User: The target is pyridoxamine 5'-phosphate oxidase from Hyphomicrobiales.

Target sequence: MDDFHTKRMILEFLRKHTLAVIATCHRNGTPEAATVDFSVRDNLEIVFSTFKDTRKFDNLAERPGVAFVIGWNDNITVQYEGEATRVPAADIEQYQEAYLNSVPADREFIERGAVMFKATPRWIRYSDFNKEPPELIKIQF

Starting nanobody, numbered sequentially along the chain: DVQLVESGGGLVQPGGSLRLSCAASESIFSGNQMAWYRQGPGEQRELVAVINFFGSTYYADSVKGRFTISRDNAKNMVYLLMSNLRPEDTAVYYCNRYNGTPWGQGTQVTVSS

Predicted complex (target, then binder):
């Protein structure tokens, strides 16, 4: 019951943002971070793109584990952990249309060969530090 | 507090140029894709241009090749350079983060026929 309202509240927050920090793992265990544009779907999937010559592309090819941080203004932030895979060829048009509605300037990236990924969440934490004590809301999937 | 201030509008002849400026609060600007919109008389507000955090741009077909959006991240400023203006470009121009609210007062551009 509260799980539905919690997911909706987090979705509303994520929809106010289009920039994330993404973390991926190198085969040697080193964490590697970068910024990406993203969109979020109603089911809390995160959609992003990256070029084939990036470290995150190489890391995700072998290790699908991914983490995101979204939001850092106004003392509210989301931590998002899950797994990312390439969007299947059969789904590309649907995912791309929705993605570009959110980040239309990224069409230039797609036309230059950026590859689309989707991330499925396993764990999300919403943190609001404007409250005393801070409000921490977690979802385990 | 005022979060969005558009300026630089005015009256120009067809074929003329104008440069619009937008001062945005850090909360609207930082980490966000920024956009210009316009609203003509009796019309709905429409998207004109977008610039993302990385500097890539999108333009509506009606302005492609004539308008240039840019940003200055150090000053939280967004600009719209409008060239070869036509009467149909007459509108109030607004800036915001893409799909954001609330709106500023906008700046009037009038292209006399």
């Amino acid at each position: 019951m509260d799980d539905f309202h919690t997911k909706r509240m987090i979705l509303e927050f994520l929809r106010k943002h289009t920039l994330a920090v993404i973390a991926t793992c190198h085969r040697n265990g080193t964490p590697e971070a970068a910024t990406v544009d993203f969109s979020v779907r109603d089911n809390l999937e995160i959609v992003f793109s990256t070029f084939k010559d990036t470290r995150k592309f190489d890391n995700l090819a072998e290790r699908p584990g991914v983490a995101f941080v979204i939001g850092w203004n106004d003392n509210i932030t989301v931590q998002y952990e899950g797994e990312a895979t390439r969007v299947p060829a059969a789904d590309i048009e649907q995912y791309q249309e929705a993605y570009l509605n959110s980040v239309p300037a990224d069409r230039e990236f797609i036309e230059r060969g950026a590859v689309m990924f989707k991330a499925t969440p396993r764990w999300i934490r919403y943190s609001d530090f404007n409250k005393e004590p801070p409000e921490l809301i977690k979802i385990q999937f | 507090d005022v979060q969005l201030v558009e300026s630089g509008g005015g009256l120009v002849q067809p074929g003329g140029s104008l440069r619009l400026s937008c001062a945005a609060s850090e909360s609207i600007f930082s980490g966000n894709q920024m956009a210009w919109y316009r609203q003509g008389p009796g019309e709905q507000r429409e998207l004109v241009a977008v610039i993302n955090f990385f500097g890539s741009t999108y333009y509506a077909d009606s302005v492609k090749g004539r308008f240039t959006i840019s940003r200055d991240n150090a000053k939280n400023m967004v600009y719209l350079l409008m060239s070869n203006l036509r009467p149909e470009d007459t509108a109030v121009y607004y800036c915001n983060r893409y799909n954001g609210t609330p709106w500023g007062q906008g700046t009037q551009v009038t292209v006399s026929s």

Advisor: Every structure and binding outcome discussed here is a computational prediction rather than a measurement.

User: What does Tyr58→Arg do in the nanobody's CDR2?

Advisor: Predicted affinity decreases sharply. Tyr58 rests against the target's Pro104 and Ala105, whereas the arginine variant has no reliable docked arrangement. A flexible, charged side chain is probably a poor substitute for a flat ring on this nonpolar patch.

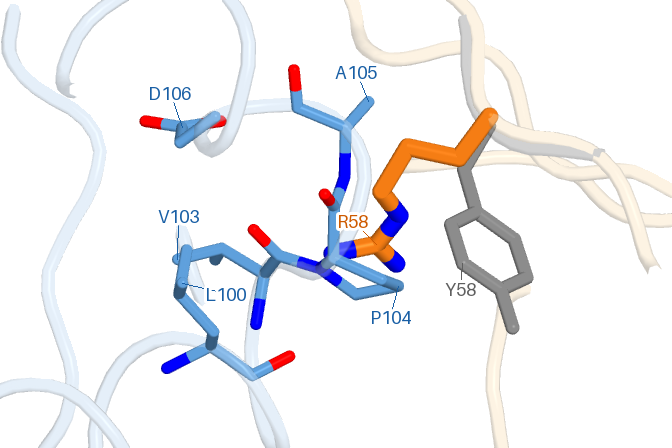
Tyr58→Arg, overlaid on the starting pose near Pro104 and Ala105, with the old side chain gray, the new one orange and target residues blue. Each close-up shows one of several predicted models, with close polar atoms joined by dashes; the discussion ignores those that don't recur across predictions.

User: What about Tyr98→Leu in CDR3?

Advisor: This is predicted to be very harmful. The tyrosine hydrogen-bonds to the target's Asn101 backbone and lies against Ser102 and Pro104. With leucine, the nanobody cannot be placed with confidence. Losing the side chain's ability to hydrogen-bond may be the cause.

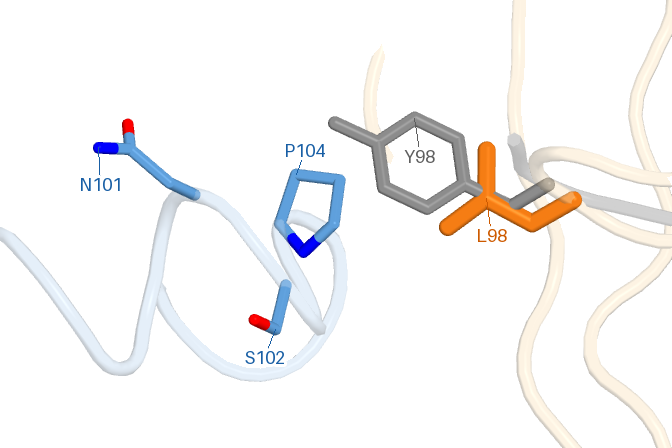
Tyr98→Leu with the target's Asn101, Ser102 and Pro104.

User: How does Gln33→Asn in CDR1 fare?

Advisor: Computed binding goes down. Gln33 hydrogen-bonds to the backbone of the target's Ser102 and touches Val103. Asparagine keeps the amide but loses both contacts, presumably because it is one carbon shorter. Its own backbone bonds to the target's Thr18, and the nanobody's Ser27 now meets the target's Asn73, but these gains do not compensate.

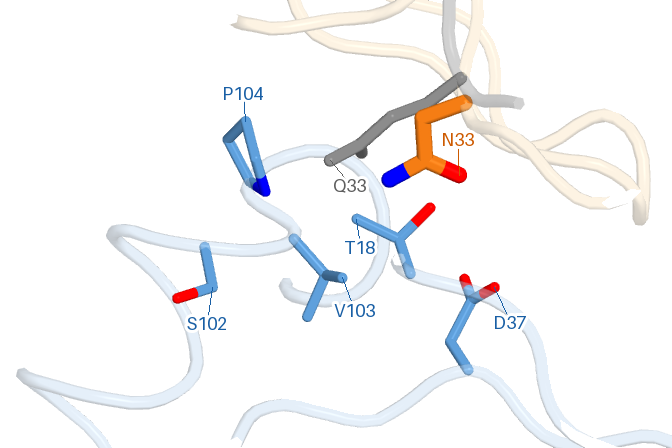
Gln33→Asn with the target's Thr18, Ser102 and Val103.

User: And a longer side chain there, Gln33→Arg?

Advisor: That is predicted to weaken binding severely. In place of glutamine's contacts with the target's Ser102 and Val103, there is no dependable model of the complex. Together with the asparagine result, this suggests a site suited to a neutral side chain of glutamine's length.

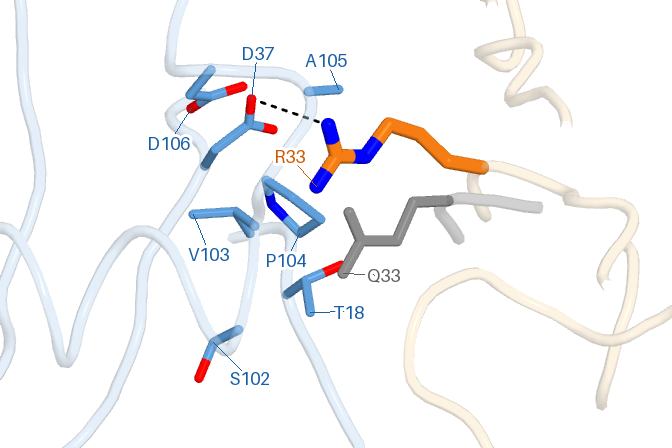
Gln33→Arg with the target's Thr18, Ser102 and Val103.

User: What happens with Val50→Met in CDR2?

Advisor: Predicted affinity decreases by a wide margin. Val50 sits against the target's Pro104, and methionine leaves the docking uncertain. Both residues are hydrophobic, so shape is the likelier issue: the longer chain may not fit where compact valine does.

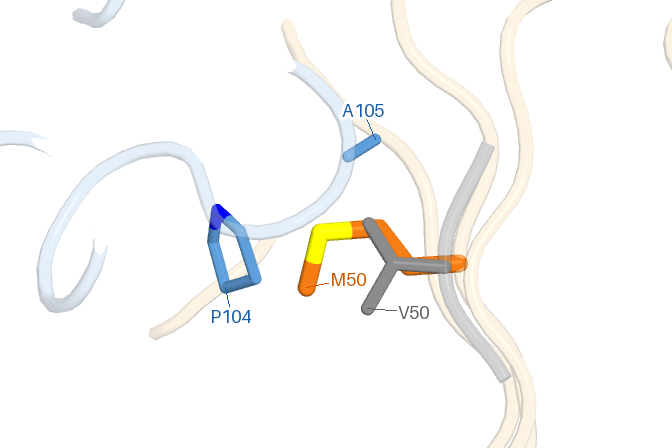
Val50→Met with the target's Pro104 and Ala105.

User: What does Phe54→Tyr do in the same loop?

Advisor: It is predicted to strengthen binding. Phenylalanine contacts the target's Leu19, Thr35, Val36, Asp37 and Phe109. Tyrosine still lies against Leu19, Asp37 and Phe109, and adds hydrogen bonds to both the backbone and side chain of Thr35. The hydroxyl apparently finds polar partners on this strand while the ring keeps its hydrophobic neighbors. This variant becomes the incumbent.

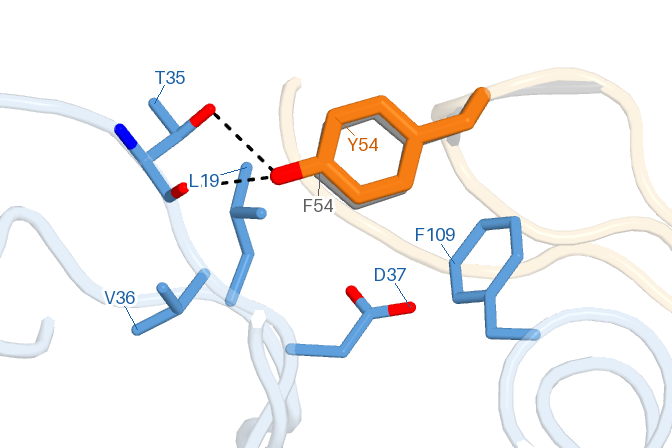
Phe54→Tyr with the target's Leu19, Thr35, Val36, Asp37 and Phe109.

User: On that background, what about Phe53→Ser next door?

Advisor: Computed binding goes down steeply. Phe53 leans on the target's Leu19, which serine only grazes. A small polar residue cannot cover a leucine as a ring does, so this hydrophobic contact seems to matter a good deal.

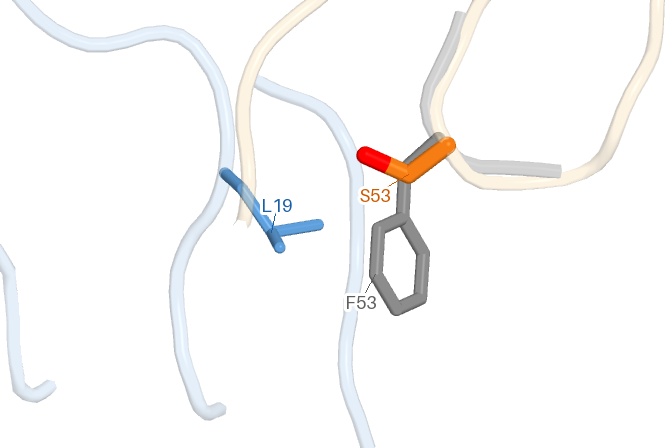
Phe53→Ser with the target's Leu19.

User: How does Asn52→Ile, also in CDR2, compare with the incumbent?

Advisor: The mutation is predicted to be very harmful. Asn52 hydrogen-bonds to the target's Asp37 and Asp106 and touches Ala105, while the isoleucine variant yields no trustworthy pose. Isoleucine would probably put a branched hydrocarbon beside two carboxylates and leave them without their partner.

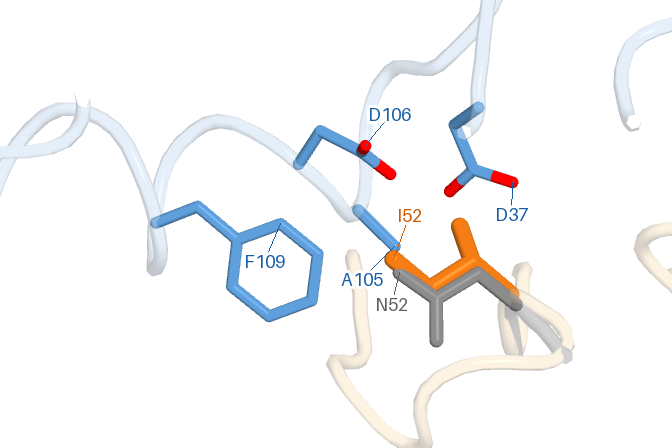
Asn52→Ile, overlaid on the earlier design's pose, with the target's Asp37, Ala105 and Asp106.

User: What is the effect of Ser27→Gln in CDR1?

Advisor: Predicted affinity is essentially unchanged. Ser27 only brushes the target's Asn73 and Asp74, whereas glutamine rests against Asp74 and hydrogen-bonds to it. The new bond brings no clear benefit, perhaps because water competes for it at this loop. The incumbent keeps serine.

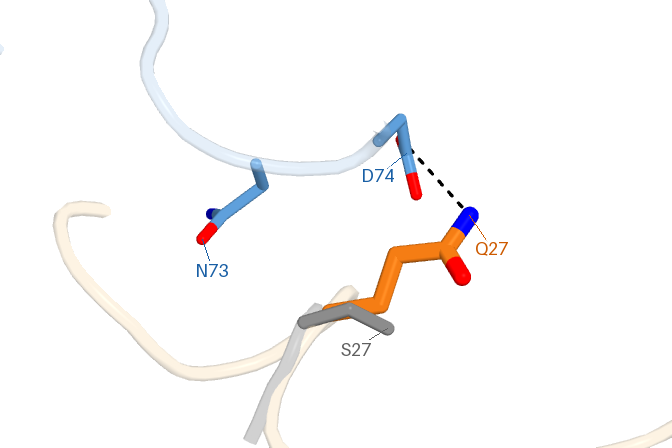
Ser27→Gln with the target's Asn73 and Asp74.

User: Back in CDR3, what does Tyr98→Asn do?

Advisor: Predicted affinity increases. Tyrosine's contacts with the target's Asn101, Ser102 and Pro104 give way to a hydrogen bond from asparagine to the backbone of the target's Arg15. The backbone of the nanobody's Gln33 also gains a bond to the target's Thr18. Given the leucine result, the position seems to need a hydrogen-bonding group more than bulk. The new incumbent carries both Tyr54 and Asn98.

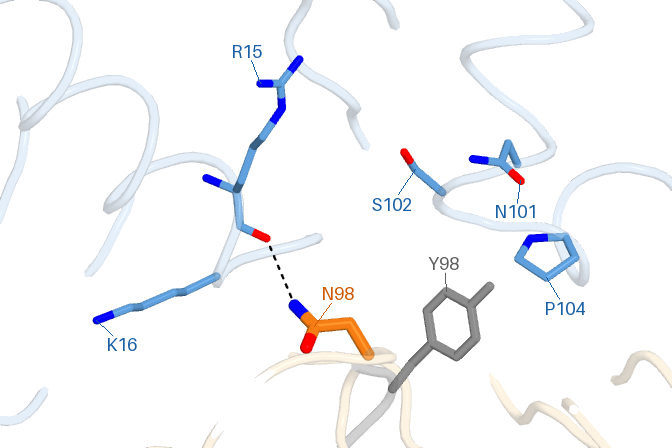
Tyr98→Asn with the target's Arg15, Asn101, Ser102 and Pro104.

User: What about asparagine in CDR2 as well, with Tyr54→Asn?

Advisor: That is predicted to weaken binding greatly. In the incumbent, Tyr54 nestles against the target's Leu19, Asp37 and Phe109 and hydrogen-bonds to Thr35 and the Val36 backbone. Asparagine gives no convincing complex. It is polar too, but probably lacks the reach and surface that either aromatic residue supplies.

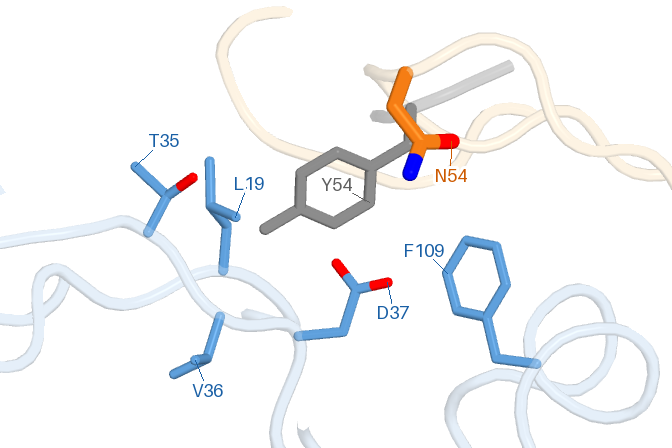
Tyr54→Asn with the target's Leu19, Thr35, Val36, Asp37 and Phe109.

User: How does Glu26→Asp in CDR1 turn out?

Advisor: It is predicted to be harmless, with no real gain either. Both side chains merely skim the target's Asn73, so shortening the residue while keeping its charge changes little. Glu26 stays.

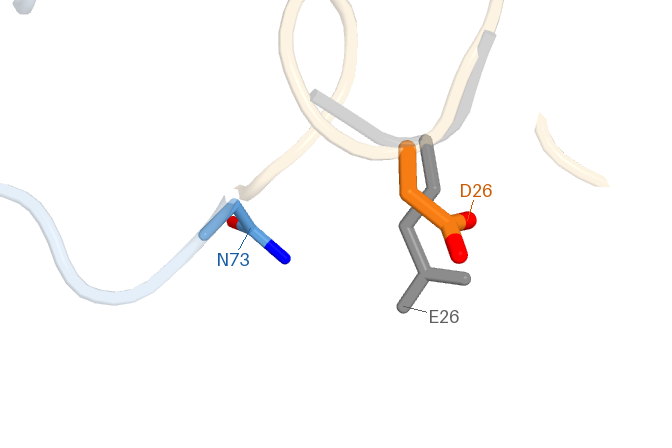
Glu26→Asp with the target's Asn73.

User: What does Gln33→Arg do now that Asn98 is present?

Advisor: Computed binding again goes down heavily. Gln33 now touches the target's Thr18 and Val103, bonds to Thr18 through its own backbone and still reaches the Ser102 backbone. Arginine once more leaves the pose unresolved, suggesting that its size or charge is a poor fit on either background.

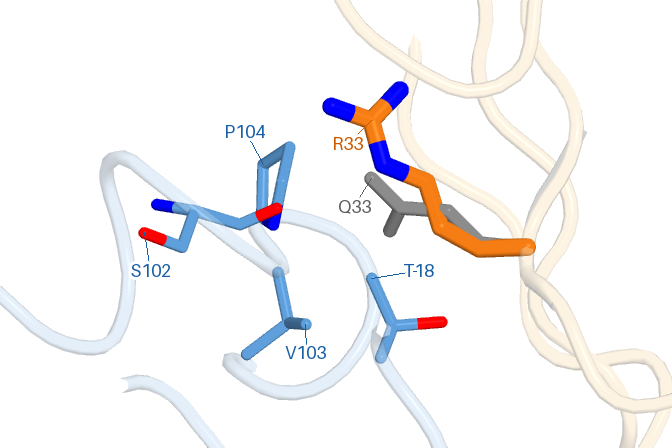
Gln33→Arg, overlaid on the earlier design's pose, with the target's Thr18, Ser102 and Val103.

User: What about Tyr58→Thr?

Advisor: Predicted affinity decreases a great deal. Threonine keeps tyrosine's contact with the target's Pro104 but loses Ala105. Elsewhere, the nanobody's Gln33 and Tyr54 lose their hydrogen bonds to the target's Ser102 and Val36 backbones, respectively, and its Ser56 slips off Ala105. The ring may therefore help seat the wider interface.

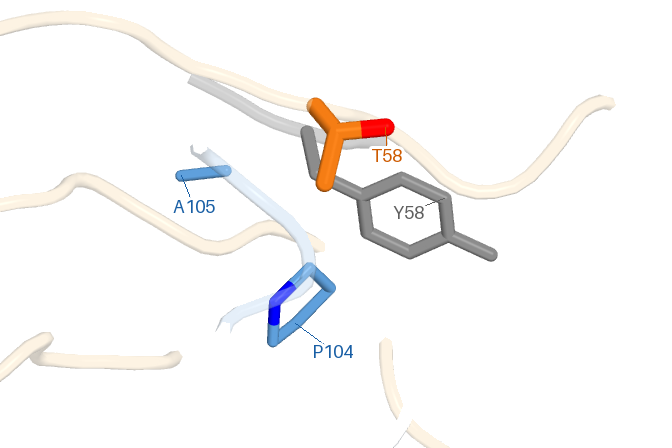
Tyr58→Thr with the target's Pro104 and Ala105.

User: What happens with Ser56→Gly in CDR2?

Advisor: This is predicted to be harmful. Serine fits against the target's Ala105, Glu108 and Phe109 and hydrogen-bonds to Glu108. Glycine is only faintly in contact with Ala105 and Glu108. The missing side chain probably explains the decline, though a more flexible loop could contribute.

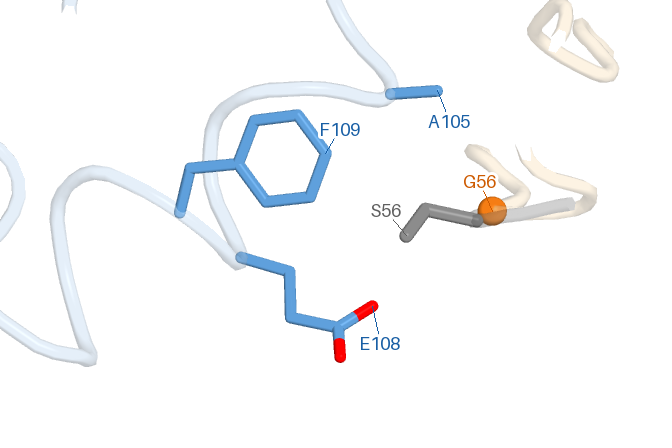
Ser56→Gly with the target's Ala105, Glu108 and Phe109.

User: And Tyr58→Phe?

Advisor: Computed binding stays about level. Phenylalanine covers the target's Pro104 and Ala105 just as tyrosine does. Set beside the arginine and threonine variants, this implies that the ring matters and the hydroxyl is dispensable. The incumbent retains Tyr58.

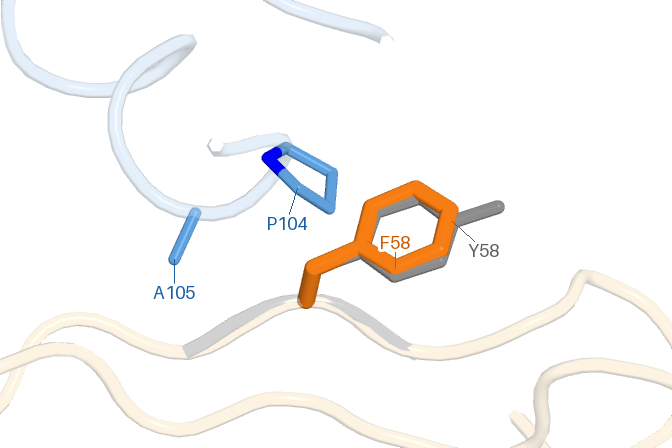
Tyr58→Phe with the target's Pro104 and Ala105.

User: Which design comes out best overall?

Advisor: The one carrying Phe54→Tyr + Tyr98→Asn. It is predicted to bind far better than the starting nanobody, although confidence in its modelled interface is only moderate.

Its sequence is: DVQLVESGGGLVQPGGSLRLSCAASESIFSGNQMAWYRQGPGEQRELVAVINFYGSTYYADSVKGRFTISRDNAKNMVYLLMSNLRPEDTAVYYCNRNNGTPWGQGTQVTVSS

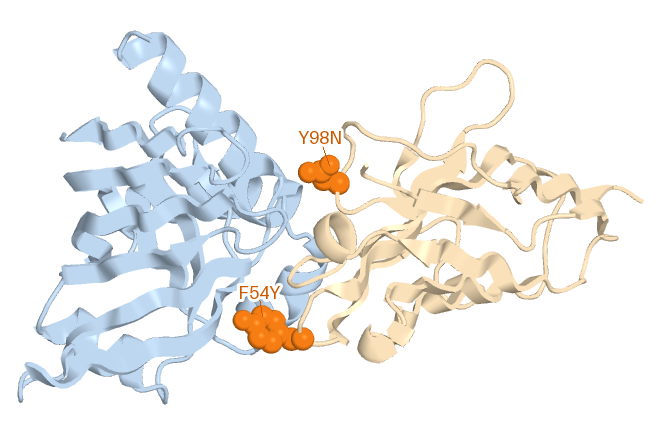
The whole final complex, with the target pale blue, the nanobody pale orange and the side chains changed by Phe54→Tyr + Tyr98→Asn as orange spheres.

User: What does this target want from a binder?

Advisor: The predictions favor a CDR2 that pairs rings with well-placed polar groups. On the nanobody, Phe53 covers the target's Leu19, and position 54 does best with tyrosine, which combines contact with Leu19 and Phe109 with hydrogen bonds to Thr35 and Val36. Position 58 takes either tyrosine or phenylalanine against Pro104 and Ala105, with compact Val50 also meeting Pro104. Asn52 and Ser56 supply small polar partners for the target's Asp106 and Glu108.

Outside CDR2, they favor glutamine at 33 and asparagine at 98, reaching the backbones of the target's Ser102 and Arg15. The nanobody's Asn32 and Arg97 also bond to the target's backbone, at Thr18 and Lys16, but no variant tests them. Positions 26 and 27 tolerate the polar mutations tried, without gain.

The predictions argue against replacing the CDR2 rings with small polar residues, placing arginine at 33 or 58, shortening Gln33, lengthening Val50, removing the Ser56 side chain, or putting aliphatic residues at the hydrogen-bonding positions 52 and 98.